Starting binder, a 66-residue minibinder: QLKDYAYFEVDGNKIYLYTPDGNVEVFELDDEPDPGYYYPFQTDDYSFFYDPENNILEPRPVKPKR
Target, the polymerase beta nucleotidyltransferase domain-containing protein from a Poribacteria bacterium: MLLADQPHQELLSNRPHVEKLWEFVDRVLKQKGDEVEFIVLYGSMAKGNWSVGSDYDVLIGLCVDDGKRFIDRLYDYSLLTSAPIDIFAYSQSELDIMFSNFHLTLLESLNHGIVLFDRGRWAEMQKQFKAWKTSGVIEQIPVGWRFKKEQGNTRDN

A model of the two together, with the target as the first chain:
């Protein structure tokens, strides 16, 4: 896992059309930066198993509840690029629900994502995610994840 | 069992979700589900936890999809 606070992260230098990703990130931060908490690359481009035709998958977390419908927010962010970038932007409250409920895309992003920008919430979520993995609360399996039920010794509960 | 949309069946390591329009989505685990664990699934429309101990699909709040 790499933290990519700068657009020049060498790990991504061989990805197809990566300059379009950096242009998008720059426009997001310049035009919407006050509401943005983090920007994370996930999917095949982050994992390194991309093909020439792969999209960039970008997860954007907000530090506010902006009152917008998801589709309106998606549209607004999509105006900042003409490249094939799949954008998912979530409000502060949506992220709270997703994290508390072990949302699969969020878990995959925490596991293999490359951080393009973070005000600190992503790092905090990564700490908790790693703690869950270390304690066995969550386990990666070949087809995804599974979550250990509370380990009460049945005699202790 | 799905709430408002469909029902489900489990056969060994496979979980079958039946959509309201009669299609099926199949989720194949690597082994039979362990009753000590929950198993998350995500469709285009819904997120579920499968609880093999009670044979229940528990819906989670719907998230916007990609």
């Amino acid at each position: 896992m790499l933290l990519a606070d700068q657009p020049h992260q060498e790990l991504l230098s061989n990805r197809p059309h990566v300059e379009k990703l950096w242009e998008f990130v720059d426009r997001v931060l310049k035009q919407k930066g006050d509401e943005v908490e983090f920007i994370v690359l996930y999917g095949s481009m982050a994992k390194g198993n991309w093909s020439v035709g792969s999209d960039y998958d970008v997860l954007i977390g907000l530090c506010v509840d902006d009152g917008k419908r998801f589709i309106d927010r998606l549209y607004d962010y999509s105006l900042l690029t003409s490249a094939p970038i799949d954008i998912f932007a979530y409000s502060q409250s949506e992220l709270d629900i997703m994290f508390s409920n072990f949302h699969l895309t969020l878990l995959e992003s925490l596991n293999h994502g490359i951080v393009l920008f973070d005000r600190g919430r992503w790092a905090e979520m990564q700490k908790q995610f790693k703690a869950w993995k270390t304690s066995g609360v969550i386990e990666q399996i070949p087809v995804g994840w599974r979550f250990k039920k509370e380990q009460g010794n049945t005699r202790d509960n | 069992q799905l709430k408002d949309y469909a029902y489900f069946e489990v056969d060994g390591n496979k979980i079958y979700l039946y959509t309201p329009d009669g299609n099926v989505e199949v989720f194949e685990l690597d082994d039979e589900p362990d009753p000590g664990y929950y198993y998350p699934f995500q469709t285009d429309d819904y997120s579920f936890f499968y609880d093999p101990e009670n044979n229940i699909l528990e819906p989670r709040p719907v998230k916007p999809k990609r």

All structures and binding effects described here were computed; none was measured. Whether any of these sequences binds in reality is unknown.

The site lay on a mixed surface of the target. Its strands supplied F88, Y90, E139, W145, R146, F147 and K148, and its helices F70, I71, N101, L104 and T105. Loops added F102, H103, G136, V137, I141, P142, V143, G144 and K149. The patch was therefore largely hydrophobic and aromatic, with a basic stretch at R146, K148 and K149. The starting binder had no dependable modelled pose on it, so its contacts could not be described. Each mutant below was compared with the parent sequence, meaning the best design up to that point.

## Mutant 1: Y37N and Y39W

Two edits in binder strand 4 were made together, Y37N and Y39W. Predicted binding was reduced. Neither the parent sequence nor the mutant settled into a trustworthy pose, so no contact could explain the change. Y37N replaced an aromatic ring with a small polar amide, while Y39W kept an aromatic side chain but removed the tyrosine hydroxyl. The loss could not be assigned to either edit. The starting binder remained the parent sequence.

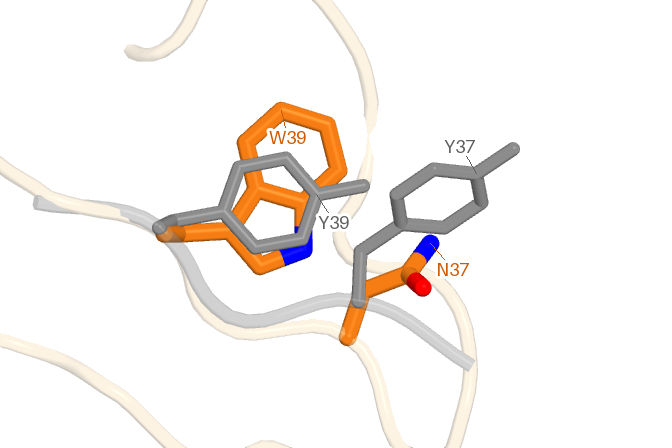
Y37N and Y39W, with the old binder laid onto the new pose; old side chains are gray, new ones orange and target residues blue, though no target residue is close enough to be drawn. Throughout, dashed lines are the polar contacts of just the one model drawn; some don't hold up in repeat predictions, and the text doesn't count them.

## Mutant 2: D30G and Y37W

This mutant combined D30G, in a binder loop, with Y37W, in strand 4. Predicted binding was improved, and the pose became clear enough to read. W37 lay against target residues I138, E139, R146, F147 and K148, while G30 made only marginal contact with target P142. What the two original residues had done was unknown, because the earlier pose was unreliable. A plausible inference is that the broad tryptophan ring suited the long, mostly nonpolar surface it covered, but the edits were not separated here. Both were carried forward in the new parent sequence.

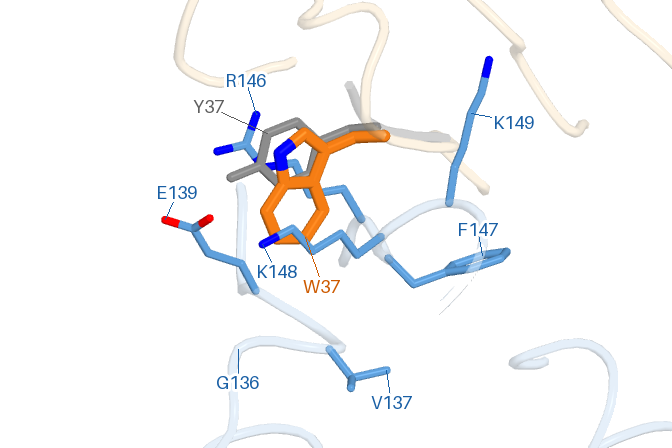
Y37W in binder strand 4, with target residues G136, V137, E139, R146, F147, K148 and K149.

## Mutant 3: Y38N

The single edit Y38N changed the strand 4 residue next to W37. Predicted binding was reduced. In the parent sequence, Y38 shared a backbone-to-backbone hydrogen bond with target F147, and its side chain rested against target F147 and K149. The mutant had no reliable pose, so the fate of those contacts was uncertain. Asparagine is smaller than tyrosine and has no ring, which probably left less surface to cover F147. The parent sequence was retained.

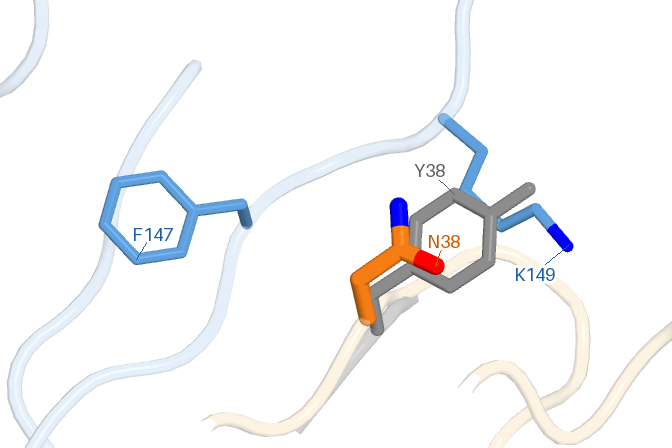
Y38N in binder strand 4, with target residues F147 and K149.

## Mutant 4: V62I

V62I lengthened a hydrophobic side chain in a loop near the binder's C-terminus. Predicted binding was essentially unchanged. V62 had only grazed target H103, and I62 did the same. One extra methylene group on a side chain with so little contact would be expected to matter little. The edit was not kept.

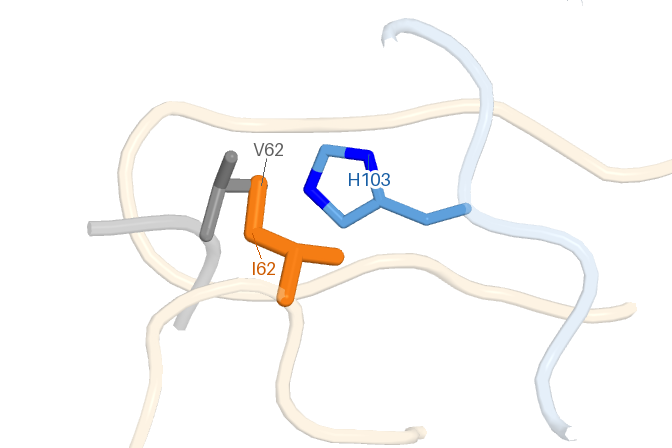
V62I in a binder loop, with target residue H103.

## Mutant 5: Q42Y and P64F

Q42Y, in strand 4, was paired with P64F, in the C-terminal loop. Predicted binding was greatly reduced. In the parent sequence, Q42 sat against target L104 and P64 against target F70, both hydrophobic neighbours. No trustworthy pose emerged for the mutant. Both edits introduced much larger aromatic side chains, and one or both may have been too bulky for the space available. The pair could not be untangled, and the parent sequence stood.

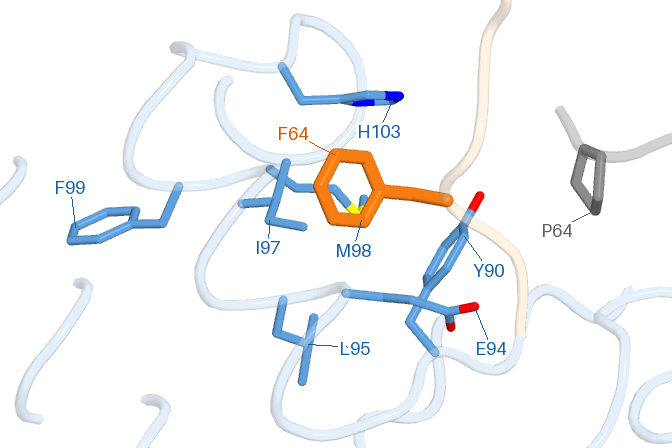
P64F laid onto the earlier design's pose, with target residues Y90, E94, L95, I97, M98, F99 and H103.

## Mutant 6: F27R and E28R

Neighbouring residues in binder strand 3 were both changed to arginine, as F27R and E28R. Predicted binding was reduced. F27 had packed against target V143, while E28 had touched target P142 and formed a backbone-to-backbone hydrogen bond with V143. The mutant's pose was too uncertain to show what replaced these contacts. Charged arginine was probably a poor substitute for phenylalanine beside a valine, although the effect of E28R remained unknown. Neither edit was adopted.

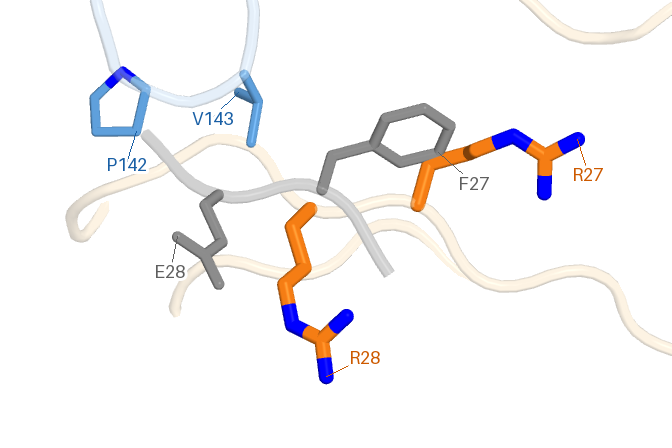
F27R and E28R in binder strand 3, with target residues P142 and V143.

## Mutant 7: G30A

G30A added a single methyl group to the loop position that had become glycine in mutant 2. Predicted binding was greatly reduced. This was striking, because G30 had made only a fleeting contact with target P142, and the mutant gave no dependable pose. The contacts therefore did not account for the size of the loss. One possibility is that the loop relied on glycine's unusual backbone freedom, which alanine lacks. G30 stayed in the parent sequence.

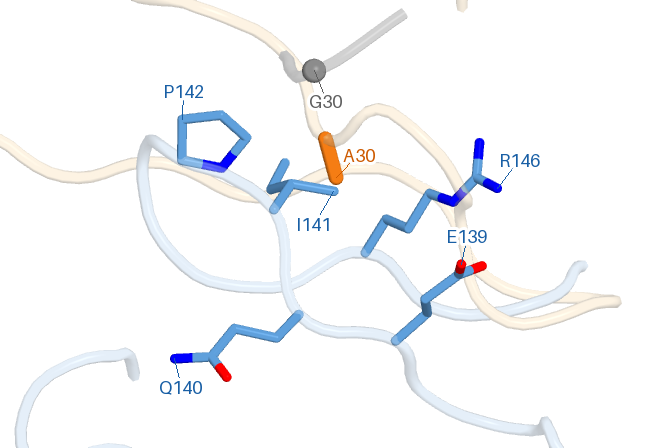
G30A laid onto the earlier design's pose, with target residues E139, Q140, I141, P142 and R146.

## Mutant 8: F27R

F27R was tested alone, leaving E28 intact. Predicted binding was reduced, as it had been when both positions became arginine. The parent's F27 packed against target V143; the mutant had no pose firm enough to describe. This result showed that F27R was sufficient to weaken the prediction, without showing that E28R was harmless. The likely reason was again the exchange of a hydrophobic ring for a charged chain next to valine. F27 was retained.

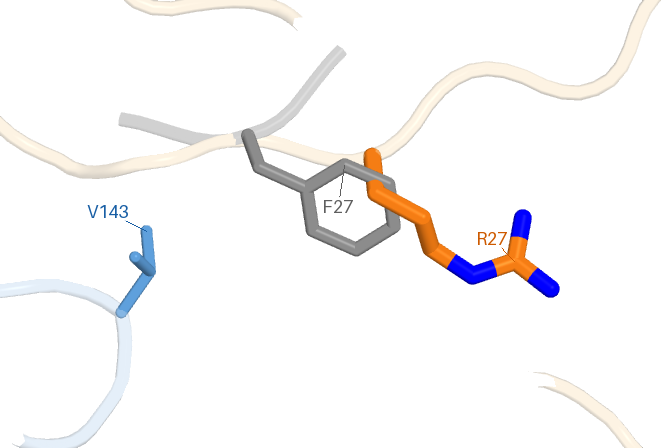
F27R in binder strand 3, with target residue V143.

## Mutant 9: Y39E

In the middle of strand 4, Y39E replaced an aromatic residue with an acidic one. Predicted binding was greatly reduced. Y39 had packed against target I141 and R146 and had also formed a hydrogen bond to R146. The mutant did not yield a reliable pose. Glutamate's negative charge might have been expected to suit the positive R146, but it evidently did not compensate in the prediction, perhaps because the aromatic ring was gone. The parent sequence was unchanged.

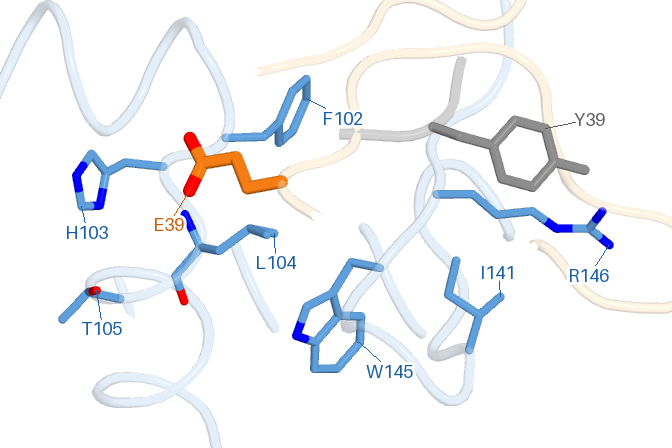
Y39E laid onto the earlier design's pose, with target residues F102, H103, L104, T105, I141, W145 and R146.

## Mutant 10: Y38S and E53R

Y38S, in strand 4, was combined with E53R, in a binder loop. Predicted binding was greatly reduced. Y38 had supplied the backbone hydrogen bond with target F147 and packing on F147 and K149, while E53 had formed a salt bridge with K149. The mutant's pose could not be trusted. E53R reversed a charge facing a lysine, so repulsion was a likely contributor, but Y38S also removed a large ring, and the two effects were not isolated. Neither edit was carried forward.

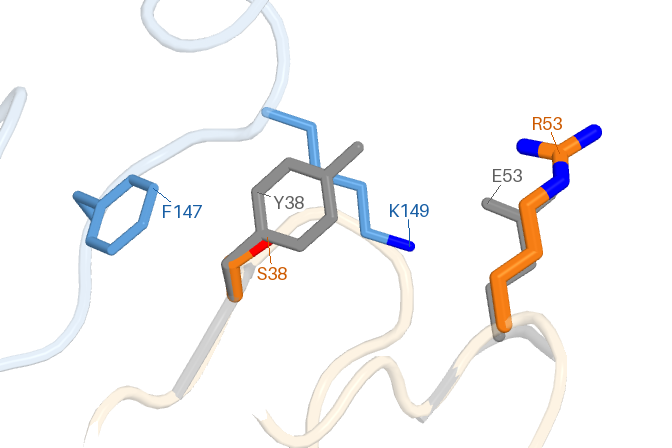
Y38S and E53R, with target residues F147 and K149.

## Mutant 11: W37L

W37L replaced the strand 4 tryptophan with a smaller, nonaromatic hydrophobic residue. Predicted binding was reduced. W37 had covered target I138, E139, R146, F147 and K148, whereas L37 came with no dependable pose. Because leucine is itself hydrophobic, greasiness alone did not appear to be enough; the size or aromatic character of tryptophan probably mattered too. W37 was kept.

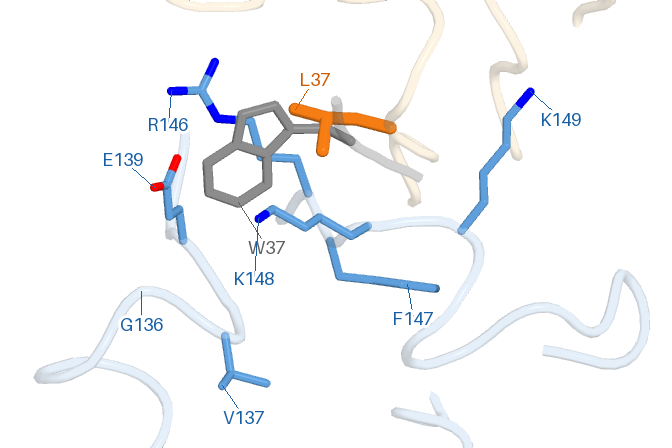
W37L in binder strand 4, with target residues G136, V137, E139, R146, F147, K148 and K149.

## Mutant 12: Y39K

Y39K placed a basic residue where Y39E had placed an acidic one. Predicted binding was greatly reduced once more. The contacts at stake were the same: packing on target I141 and R146, and a hydrogen bond to R146. Again the model gave no firm pose. Since side chains of either charge fared badly, the missing aromatic ring was a more consistent explanation than charge alone, although lysine would also be expected to repel R146. Y39 remained in place.

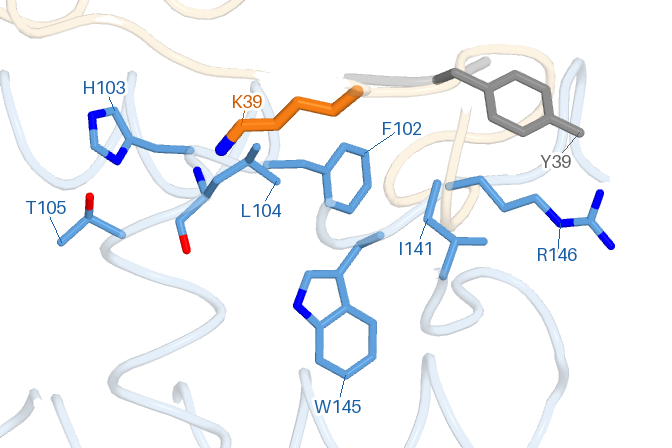
Y39K laid onto the earlier design's pose, with target residues F102, H103, L104, T105, I141, W145 and R146.

## Mutant 13: F27L and R66I

F27L, in strand 3, was made together with R66I, at the binder's last residue. Predicted binding was about the same. F27 had packed on target V143 and R66 had lightly touched target I71; neither replacement held a steady contact. Elsewhere, binder R60 gained a hydrogen bond to target N101, while binder F49 lost its packing on target F147. Leucine preserved the hydrophobic character of position 27, which may explain why this mutant avoided the loss seen with arginine. The parent sequence was not replaced.

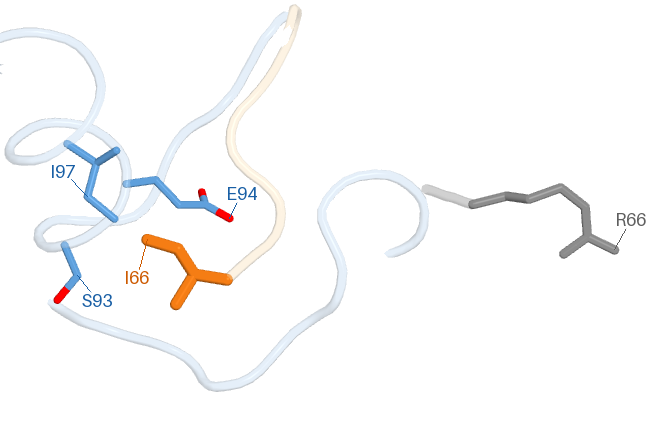
R66I at the binder's C-terminus, with the old binder laid onto the new pose and target residues S93, E94 and I97.

## Mutant 14: P40A

P40A changed a proline within strand 4 to alanine. Predicted binding was greatly improved. P40 had packed on target L104, W145 and F147; A40 still packed on L104 and F147 and gained a backbone-to-backbone hydrogen bond with W145. Alanine has the backbone N–H that proline lacks, which probably helped this strand pair with the target. Binder S47 also gained packing on L104, and the R60 side chain a hydrogen bond to the backbone of N101, while Y39 no longer packed on I141. P40A joined the parent sequence.

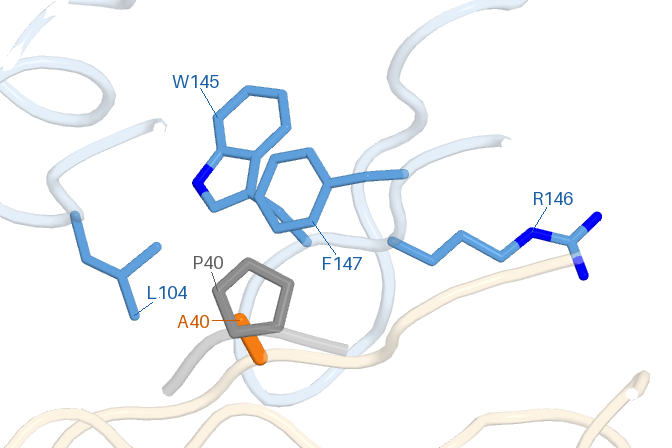
P40A in binder strand 4, with target residues L104, W145, R146 and F147.

## Mutant 15: Y39Q and F41I

Y39Q and F41I altered two strand 4 residues at once. Predicted binding was greatly reduced. Q39 still packed on target R146 but lost the tyrosine's hydrogen bond to it, while I41 kept F41's contact with target V143. Binder Q42 gained a backbone-to-backbone hydrogen bond with V143, K63 a salt bridge with target D57, and P64 packing on target F88. Against these, S47 lost L104, the R60 side chain lost its bond to the N101 backbone, and the V62 backbone lost its bond to H103. Losing tyrosine's ring and hydroxyl may have contributed, but F41I could not be excluded. The parent sequence was retained.

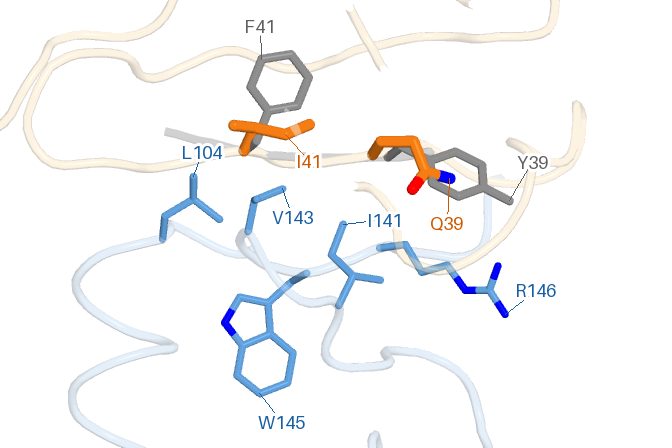
Y39Q and F41I in binder strand 4, with target residues L104, I141, V143, W145 and R146.

## Mutant 16: E28D and D34Y

E28D shortened an acidic side chain in strand 3, and D34Y replaced an acidic loop residue with an aromatic one. Predicted binding was more or less unchanged. Both E28 and D28 made only slight contact with target P142 and V143. D34 had brushed target R146, and Y34 made no lasting contact with the target. With so little interaction at either position beforehand, a small effect was unsurprising. Neither edit was taken up.

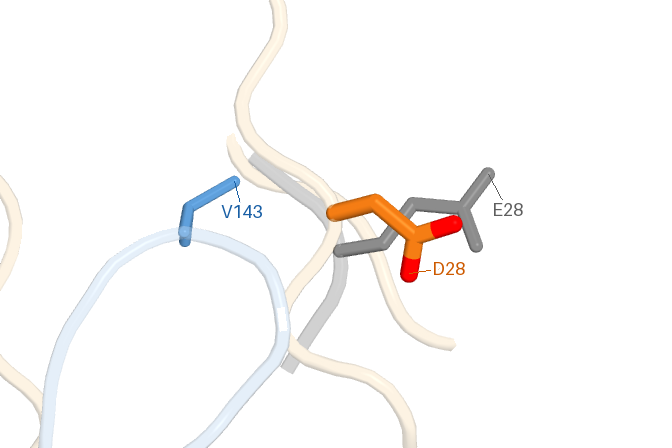
E28D in binder strand 3, with target residue V143.

## Mutant 17: Y38N

Y38N was tested again, now in the parent sequence containing A40. Predicted binding was reduced. This time the pose was readable, and N38 kept both the backbone hydrogen bond with target F147 and packing on F147 and K149. The changes appeared elsewhere: S47 lost its packing on L104, the R60 side chain its bond to the N101 backbone, and the V62 backbone its bond to H103. The smaller asparagine may have packed less fully, but the contacts at position 38 did not show this. Y38 was kept.

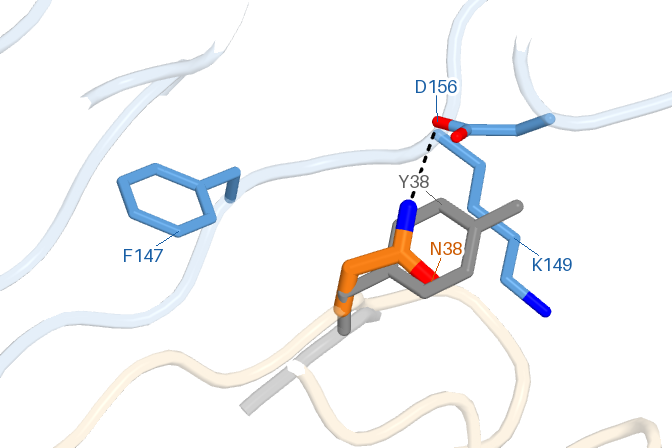
Y38N in the later parent sequence, with target residues F147, K149 and D156.

## The final design

The best design overall was the parent sequence from mutant 14, carrying D30G, Y37W and P40A: QLKDYAYFEVDGNKIYLYTPDGNVEVFELGDEPDPGWYYAFQTDDYSFFYDPENNILEPRPVKPKR

Its predicted binding was greatly improved over the starting binder, and its modelled interface was confident. The backbones of G36, Y38 and A40 formed hydrogen bonds with those of target K149, F147 and W145. Around this pairing, W37 covered E139, R146, F147 and K148, F49 packed on L104 and F147, and D51 and E53 both formed salt bridges with K149.

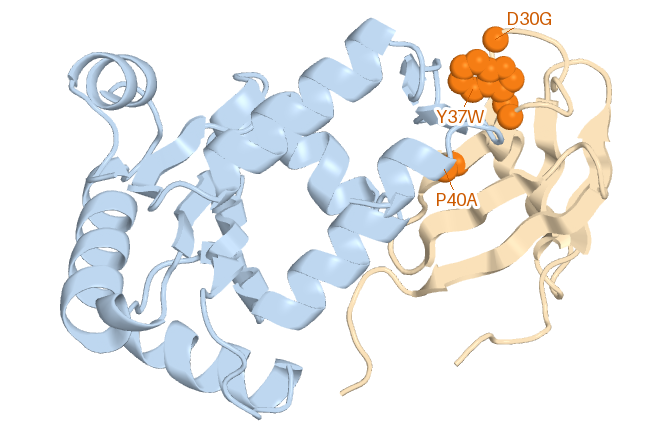
The whole final complex, with the target in pale blue, the binder in pale orange and the side chains that differ from the starting binder as orange spheres.

## What this target wants from a binder

The predictions favored a binder strand that could pair with target residues W145 to K149. Position 40 called for a small residue able to join that pairing; alanine was much preferred to proline. Position 37 favored tryptophan, and leucine was a poorer substitute. Position 38 favored tyrosine, with asparagine weaker in both backgrounds tested. Position 39 also favored tyrosine: either charge was strongly disfavored, while the results for tryptophan and glutamine were clouded by accompanying edits.

Beside V143, position 27 needed a hydrophobic side chain. Arginine was unfavorable, and leucine appeared tolerable, though it was tested only alongside R66I. In the loop at position 30, glycine was strongly preferred to alanine. Acidic residues at 51 and 53 suited K149 in the model, but D51 was never varied and E53R was tested only with Y38S. Large aromatic residues at 42 and 64 were best avoided together; which one did the harm was unresolved. Position 62 accepted valine or isoleucine equally well, so the predictions gave little reason to concentrate effort there.